# Side-chain replacements in a minibinder against a bacterial Xaa-Pro dipeptidyl-peptidase-like protein

The surface that this binder covers is built mostly from loops: a stretch rich in histidine and glycine, a neighbouring patch of leucine, valine and phenylalanine, and a lysine contributed by a helix. It belongs to a bacterial Xaa-Pro dipeptidyl-peptidase-like domain-containing protein, and the binder is a helical miniprotein of 74 residues. All structures and effects on binding described here are computed, not measured.

Target sequence: MKRSRLRIKTAIGNVETVVNDPGSQRRGLAFIAHPHPLHGGTLDNKVVQTLAQTCHDQGYVAVRPNFRGVGGSDGVYDGGIGETEDMLAVIEFVRGHYDLALPVLLAGFSFGAYVQHRVAQRIAVRKLILIGPAVNLYEFSCVPPATTIIHGETDELVPLAAAQAWAQACGTHIEIICGTGHFFHGKLAELKSAALAACHS

Starting binder sequence: MRILRYLKGESLEFKFFFLQMFDYFYDENGSYDNISEEELRRFYRKMREFYREYRNNRVSSNIREDFRRLYEER

A model of the two together, with the target as the first chain:
């Protein structure tokens, strides 16, 4: 496994990005989006790390950019609009360094789910994994059929009922992790299992 | 969680801000169950102070350390 920290040049300047590359027999490229920048979210968030580890273990090149204005990334927070464009630029850059036939998997936690669902409307993806999508804070559009939502049963920020209503309206699979809230405290192993299953479905 | 009592009546934006910062600050399963009511109240007060200044659209590449400095001043 090779871990790299990149500074990807985009329209806003540099986007600090961590890449975990399995090295051989790559199954795809996974782009994992962290939670809200103005709430302390970074690519080192534990949920985001769990997703990245899961995807890497499944043969994906796991790619975690810091959103604009976070860490070593240039620019300023733009409510998910500019962040969507930055993610697209990161995807284009990374794809140019790998086999273009490798499928793209998108994953995002909370605010990152909002961004990745927007990205999924712009490019073809093998899978979209949305963790605790903030459906009560942002307006989510329809998502591709290959989408899985993973949600904590007792989520104190995004009520389960709101996520279920949205999932039902879109005809989208939702996986509920019992006994945990928005940050999956005490249940990161269960989150990993759900993400693993989502990678194969 | 006991911290949720402090968030009743708060805006959704503040709840997201608060709980994500709280998760960073007390990032251990079970360890936050040992936080005294006095420390929870202090964390809430400091976080409201920090959020009030921060909502003036200040973006920091090190928002977690900015809050830590405020928290440790007293």

Helix 2 of the binder supplies most of the starting interface. Its Leu12, Phe16 and Leu19 cover a patch that includes target Leu137, Leu157 and Phe183, while its Phe17 and Gln20 meet the target loop from Pro35 to His39. Each variant makes one or more replacements in the running best, initially the starting binder, and is compared with it.

## 1. Phe16Met

Phe16Met, in helix 2, is predicted to impair binding. Methionine keeps the ring's contacts with target His39, Leu137 and Leu157 but loses Ala134 and Val158. A flexible chain probably fills this largely nonpolar site less well than a flat ring, and Phe16 stays.

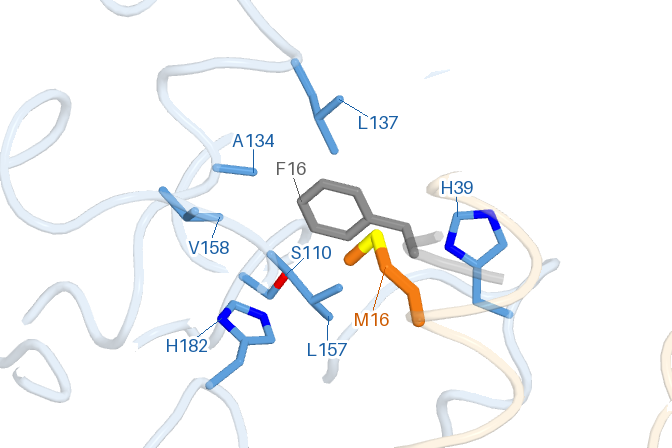
Phe16Met, with the old side chain in gray, the new one in orange and target residues, including His39, Ala134, Leu137, Leu157 and Val158, in blue. In every panel, a dashed line is a polar contact in that particular model; the description keeps to bonds found in a majority of the models.

## 2. Leu4Tyr/Gln20Trp

The Leu4Tyr/Gln20Trp variant is less likely to bind, by the model, and is dropped. In the running best, Leu4 of helix 1 touches target Glu156, and Gln20 of helix 2 hydrogen-bonds to the backbone of target His36 and His39. Tryptophan may be too bulky there, but the variant cannot be placed reliably on the target, and neither replacement can be singled out.

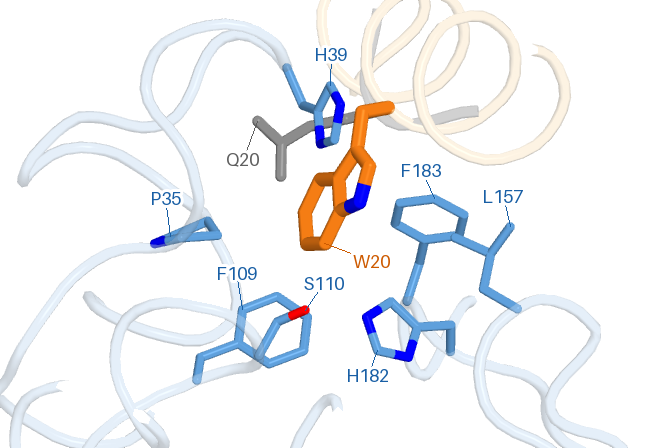
Gln20Trp with target residues including Pro35, His39, His182 and Phe183.

## 3. Leu19Val

Predicted affinity falls with Leu19Val, so helix 2 keeps its leucine. Both side chains touch target Glu156, Leu157 and Phe183, and the contacts do not explain the loss. Valine's shorter reach or weaker helix preference may contribute.

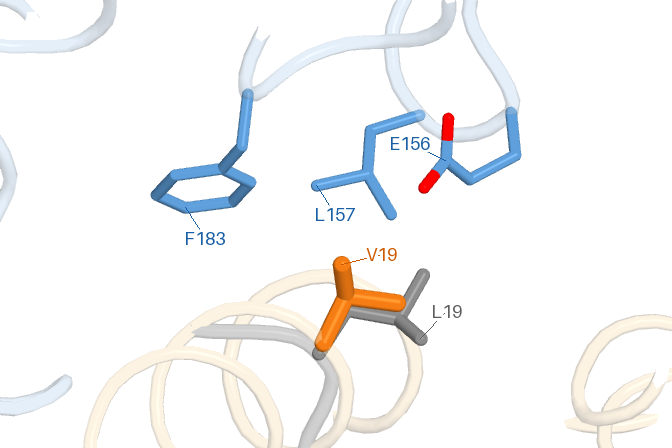
Leu19Val with target Glu156, Leu157 and Phe183.

## 4. Phe17Asn

Phe17Asn, in helix 2, is predicted to impair binding severely and is discarded. The original ring lies against target Leu38 and His39. A polar side chain that favors helices poorly may suit neither this surface nor the binder's fold, although the modelled complex is too uncertain to show what asparagine does.

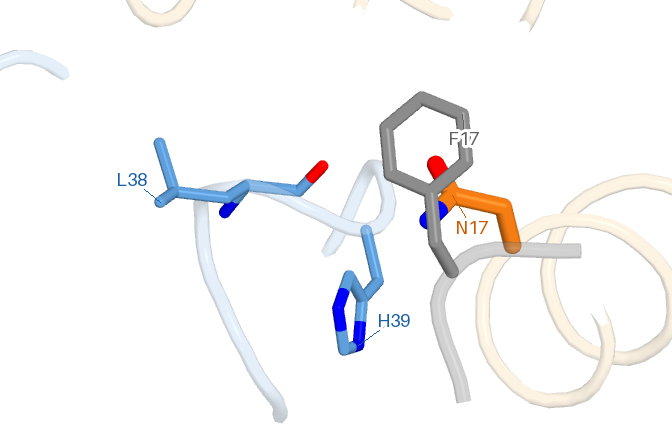
Phe17Asn with target Leu38 and His39.

## 5. Val59Ile

Val59Ile leaves predicted affinity about the same and is not adopted. The valine, in a binder loop, has no consistent partner on the target, whereas the longer isoleucine reaches target Leu38 and Gly69. The added contact brings no evident benefit.

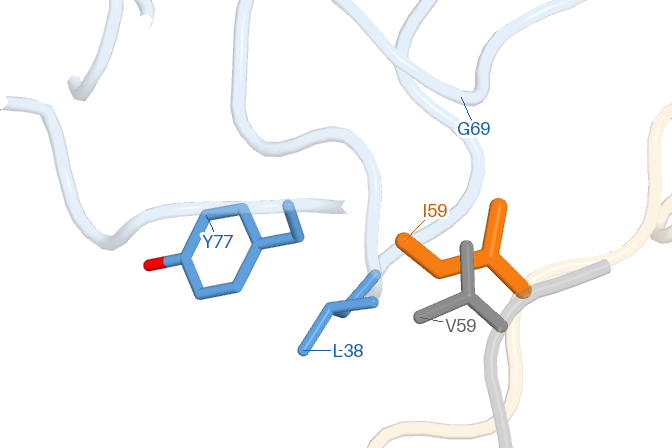
Val59Ile with target Leu38, Gly69 and Tyr77.

## 6. Leu4Lys/Asp27Glu

With Leu4Lys/Asp27Glu, predicted affinity falls, and neither replacement is kept. Binder Lys4 gives up the leucine's contact with target Glu156. In the loop after helix 2, Glu27 still touches target Lys46 but loses the salt bridge that aspartate makes. The extra methylene may misplace the charge, though either replacement could be responsible.

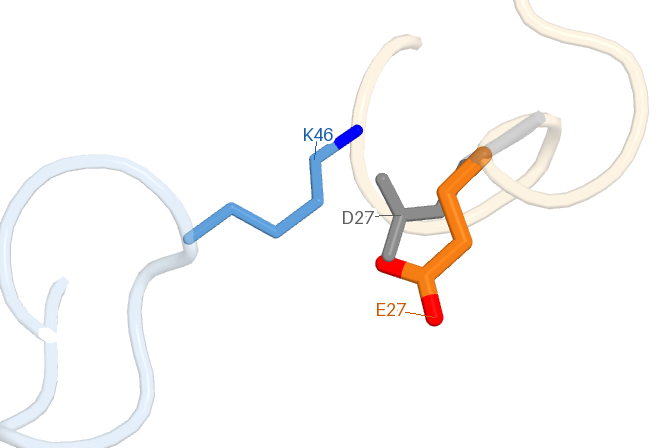
Asp27Glu with target Lys46.

## 7. Tyr54Gln

Tyr54Gln, in helix 3, is predicted to improve binding and enters the running best. Tyrosine rests against target Leu38, while glutamine makes no persistent target contact, and binder Ile63 in helix 4 now meets Leu38. Removing the large ring may let this part of the binder settle differently around the target leucine.

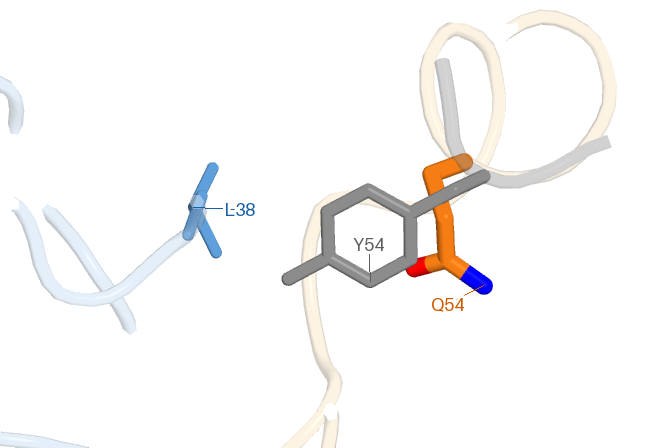
Tyr54Gln with target Leu38.

## 8. Phe17Leu/Gln20Leu

By the model, Phe17Leu/Gln20Leu is less likely to bind, and the running best is unchanged. Binder Leu17 retains target His39 but loses Leu38. Binder Leu20 keeps the glutamine's contacts with target Pro35, His39 and Phe183 and adds Gly40, but its side chain cannot hydrogen-bond to that loop's backbone. This variant alone does not separate the two helix 2 replacements.

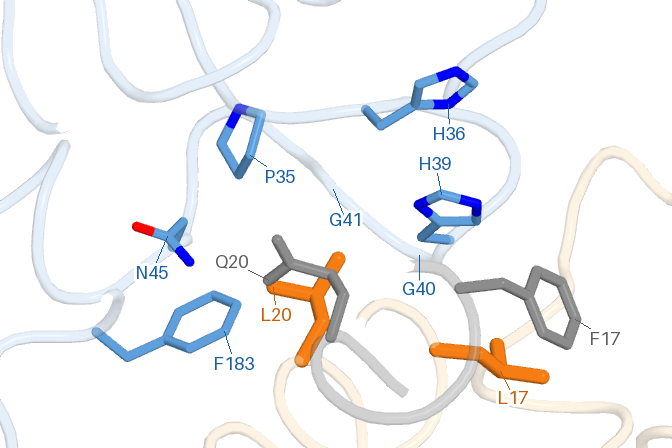
Gln20Leu and Phe17Leu with target residues including Pro35, His36, His39, Gly40 and Phe183.

## 9. Lys15Val

Predicted affinity falls sharply with Lys15Val, which is rejected. The helix 2 lysine only grazes target Leu157, and valine makes fuller contact with it. Nearby, binder Leu12 loses target Asn136 and binder Phe16 loses target Ala134. These shifts seem small for so large an effect; a β-branched residue may also disturb the main binding helix.

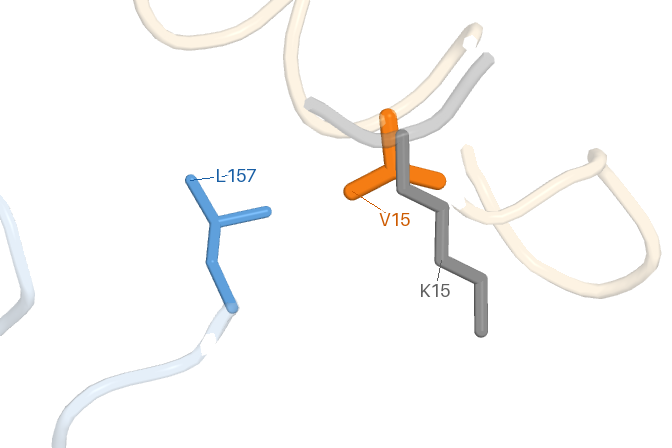
Lys15Val with target Leu157.

## 10. Leu12Val/Tyr24Ser

Leu12Val/Tyr24Ser is predicted to leave binding essentially unchanged and is not carried forward. Both replacements shorten helix 2 side chains. Valine keeps only a trace of the leucine's contact with target Asn136 and Leu137. Serine merely brushes target Gly40, losing the tyrosine's hydrogen bonds to the Gly40 backbone and to target Asn45. These interactions appear dispensable, unless the replacements have offsetting effects.

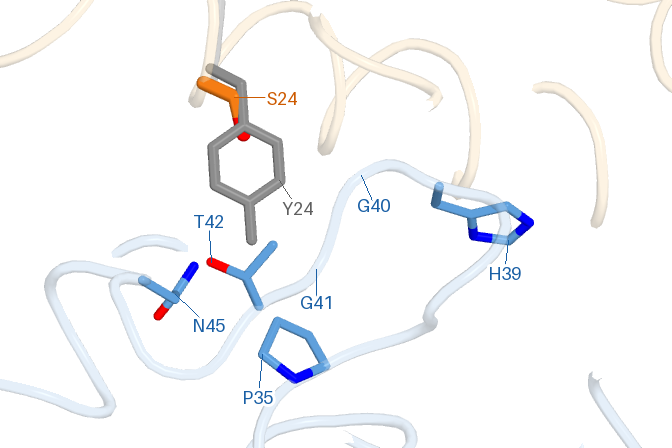
Tyr24Ser with target residues including Gly40, Gly41, Thr42 and Asn45.

## 11. Phe17Leu

With Phe17Leu alone, the design is about as likely to bind, by the model, and the running best stands. Leucine again holds target His39 and releases Leu38, so an aromatic ring appears unnecessary here. This points to Gln20Leu as the likely source of the loss in variant 8.

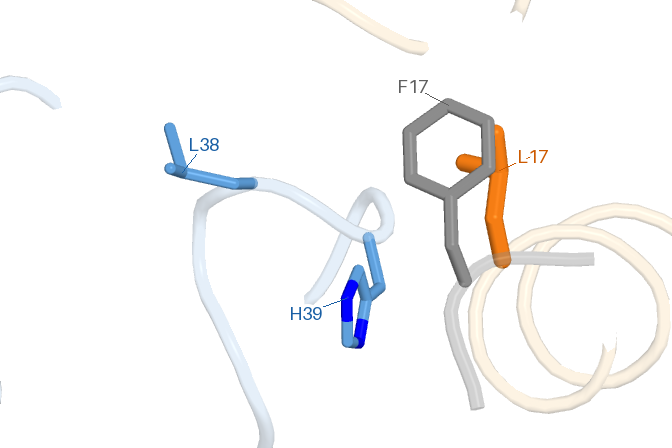
Phe17Leu with target Leu38 and His39.

## 12. Phe17Ile

Predicted affinity holds roughly steady with Phe17Ile, which is not retained. Like leucine, isoleucine touches target His39 but not Leu38. Set beside the asparagine result, this suggests that nonpolar character matters more than exact shape at binder position 17.

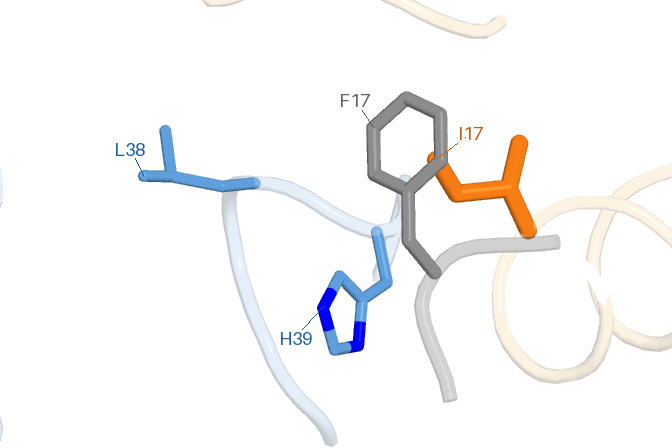
Phe17Ile with target Leu38 and His39.

## 13. Ser61Asn

Predicted affinity rises with Ser61Asn, which joins Tyr54Gln in the running best. Serine, in the loop before helix 4, only skims target Gly69 and Gly71. Asparagine lies against target Gly69, Val70 and Gly71 and hydrogen-bonds to the backbone of Gly71 and Ser73, while its own backbone also bonds to Gly71. The longer amide probably suits this glycine-rich loop, where few side chains shield the main chain.

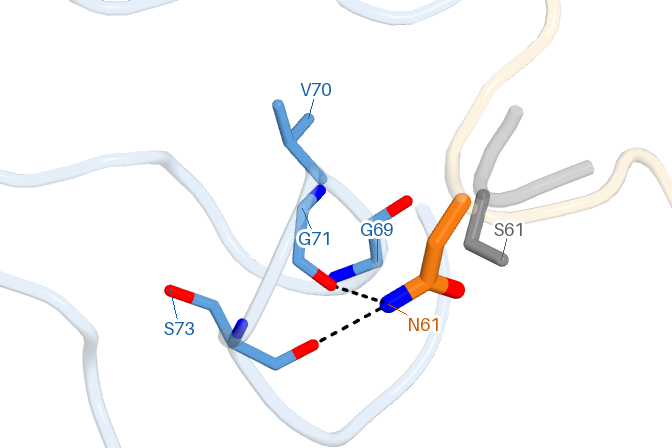
Ser61Asn with target Gly69, Val70, Gly71 and Ser73.

## 14. Phe16Trp

The Phe16Trp variant is less likely to bind, by the model, so phenylalanine remains. Tryptophan preserves the contacts with target Ala134, Leu137, Leu157 and Val158 and adds His39. Binder Leu12 loses target Asn136, but that also happens without penalty in variant 12. The contacts give no clear cause, though the larger ring may fit the site less comfortably.

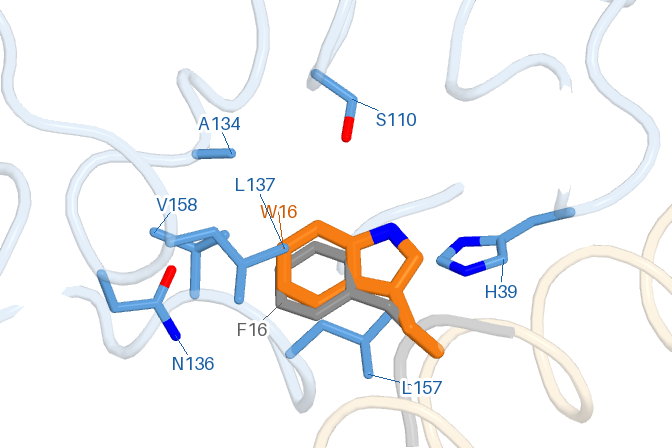
Phe16Trp with target residues including His39, Ala134, Leu137, Leu157 and Val158.

## 15. Phe16Tyr/Asn61Ser

Phe16Tyr/Asn61Ser is predicted to impair binding greatly and is set aside. Binder Tyr16 gains a hydrogen bond to target Asn136 but loses Ala134 and Val158. Binder Ser61 forfeits the bonds to target Gly71 and Ser73, and binder Asp23 and Tyr32 lose theirs to target His185. Undoing the gain of variant 13 probably explains part of the drop, and a hydroxyl in the nonpolar site may add to it.

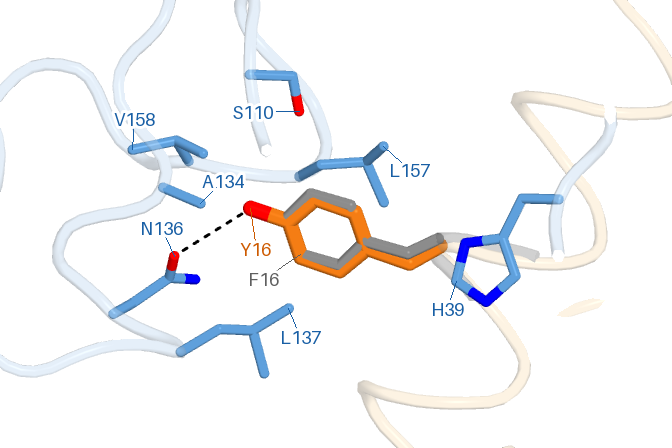
Phe16Tyr with target residues including Ala134, Asn136, Leu137, Leu157 and Val158.

## 16. Phe17Ala/Ile63Val

The Phe17Ala/Ile63Val variant is more likely to bind, by the model, and becomes the running best. In helix 2, Ala17 keeps target His39 and gives up Leu38; in helix 4, Val63 keeps target Leu38 and Gly40 and gives up His39. Binder Gln20 now touches target His36, and binder Gln54 hydrogen-bonds to the backbone of target Leu38. Smaller side chains may allow a closer approach to this loop, but neither replacement can be credited alone.

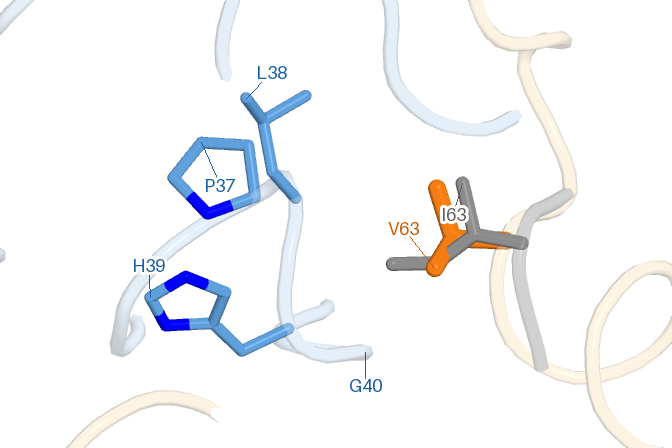
Ile63Val with target Pro37, Leu38, His39 and Gly40.

## The final design

The best design overall carries Phe17Ala/Tyr54Gln/Ser61Asn/Ile63Val. Its predicted affinity is far above that of the starting binder, and its interface is modelled with confidence.

Final binder sequence: MRILRYLKGESLEFKFAFLQMFDYFYDENGSYDNISEEELRRFYRKMREFYREQRNNRVSNNVREDFRRLYEER

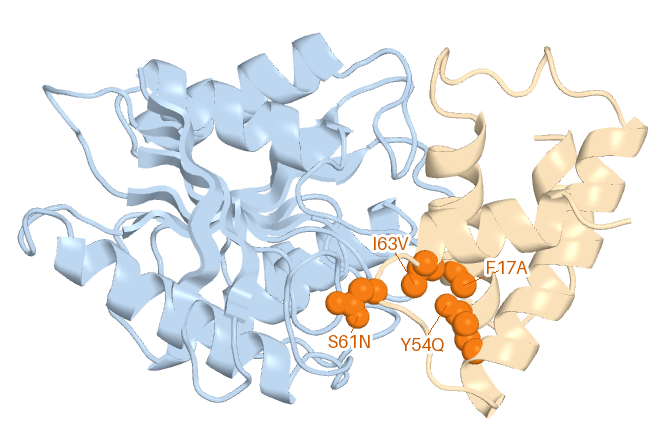
The whole final complex, with the target in pale blue, the binder in pale orange and the side chains that differ from the start as orange spheres.

## What the predictions favor against this target

On the target's nonpolar patch, the predictions favor closely fitted side chains from helix 2. Binder Phe16, against target Ala134, Leu137, Leu157 and Val158, is preferred to methionine, tryptophan and probably tyrosine. Binder Leu19, against target Glu156, Leu157 and Phe183, is preferred to valine.

Along the target's glycine-rich loops, they favor amides that can hydrogen-bond to backbone: binder Gln20 to target His36 and His39, binder Gln54 to target Leu38, and binder Asn61 to target Gly71 and Ser73. Bulk appears unnecessary around target Leu38 and His39, where binder position 17 accepts several nonpolar residues and does best as alanine paired with Val63. Binder Asp27 preserves a salt bridge to target Lys46, though the evidence for its value comes only from a double replacement.

The predictions argue most strongly against asparagine at binder position 17 and valine at position 15, and more tentatively against leucine or tryptophan at position 20. Added contacts alone do not reliably raise predicted affinity; the favored side chains match the size and polarity of the surface they face.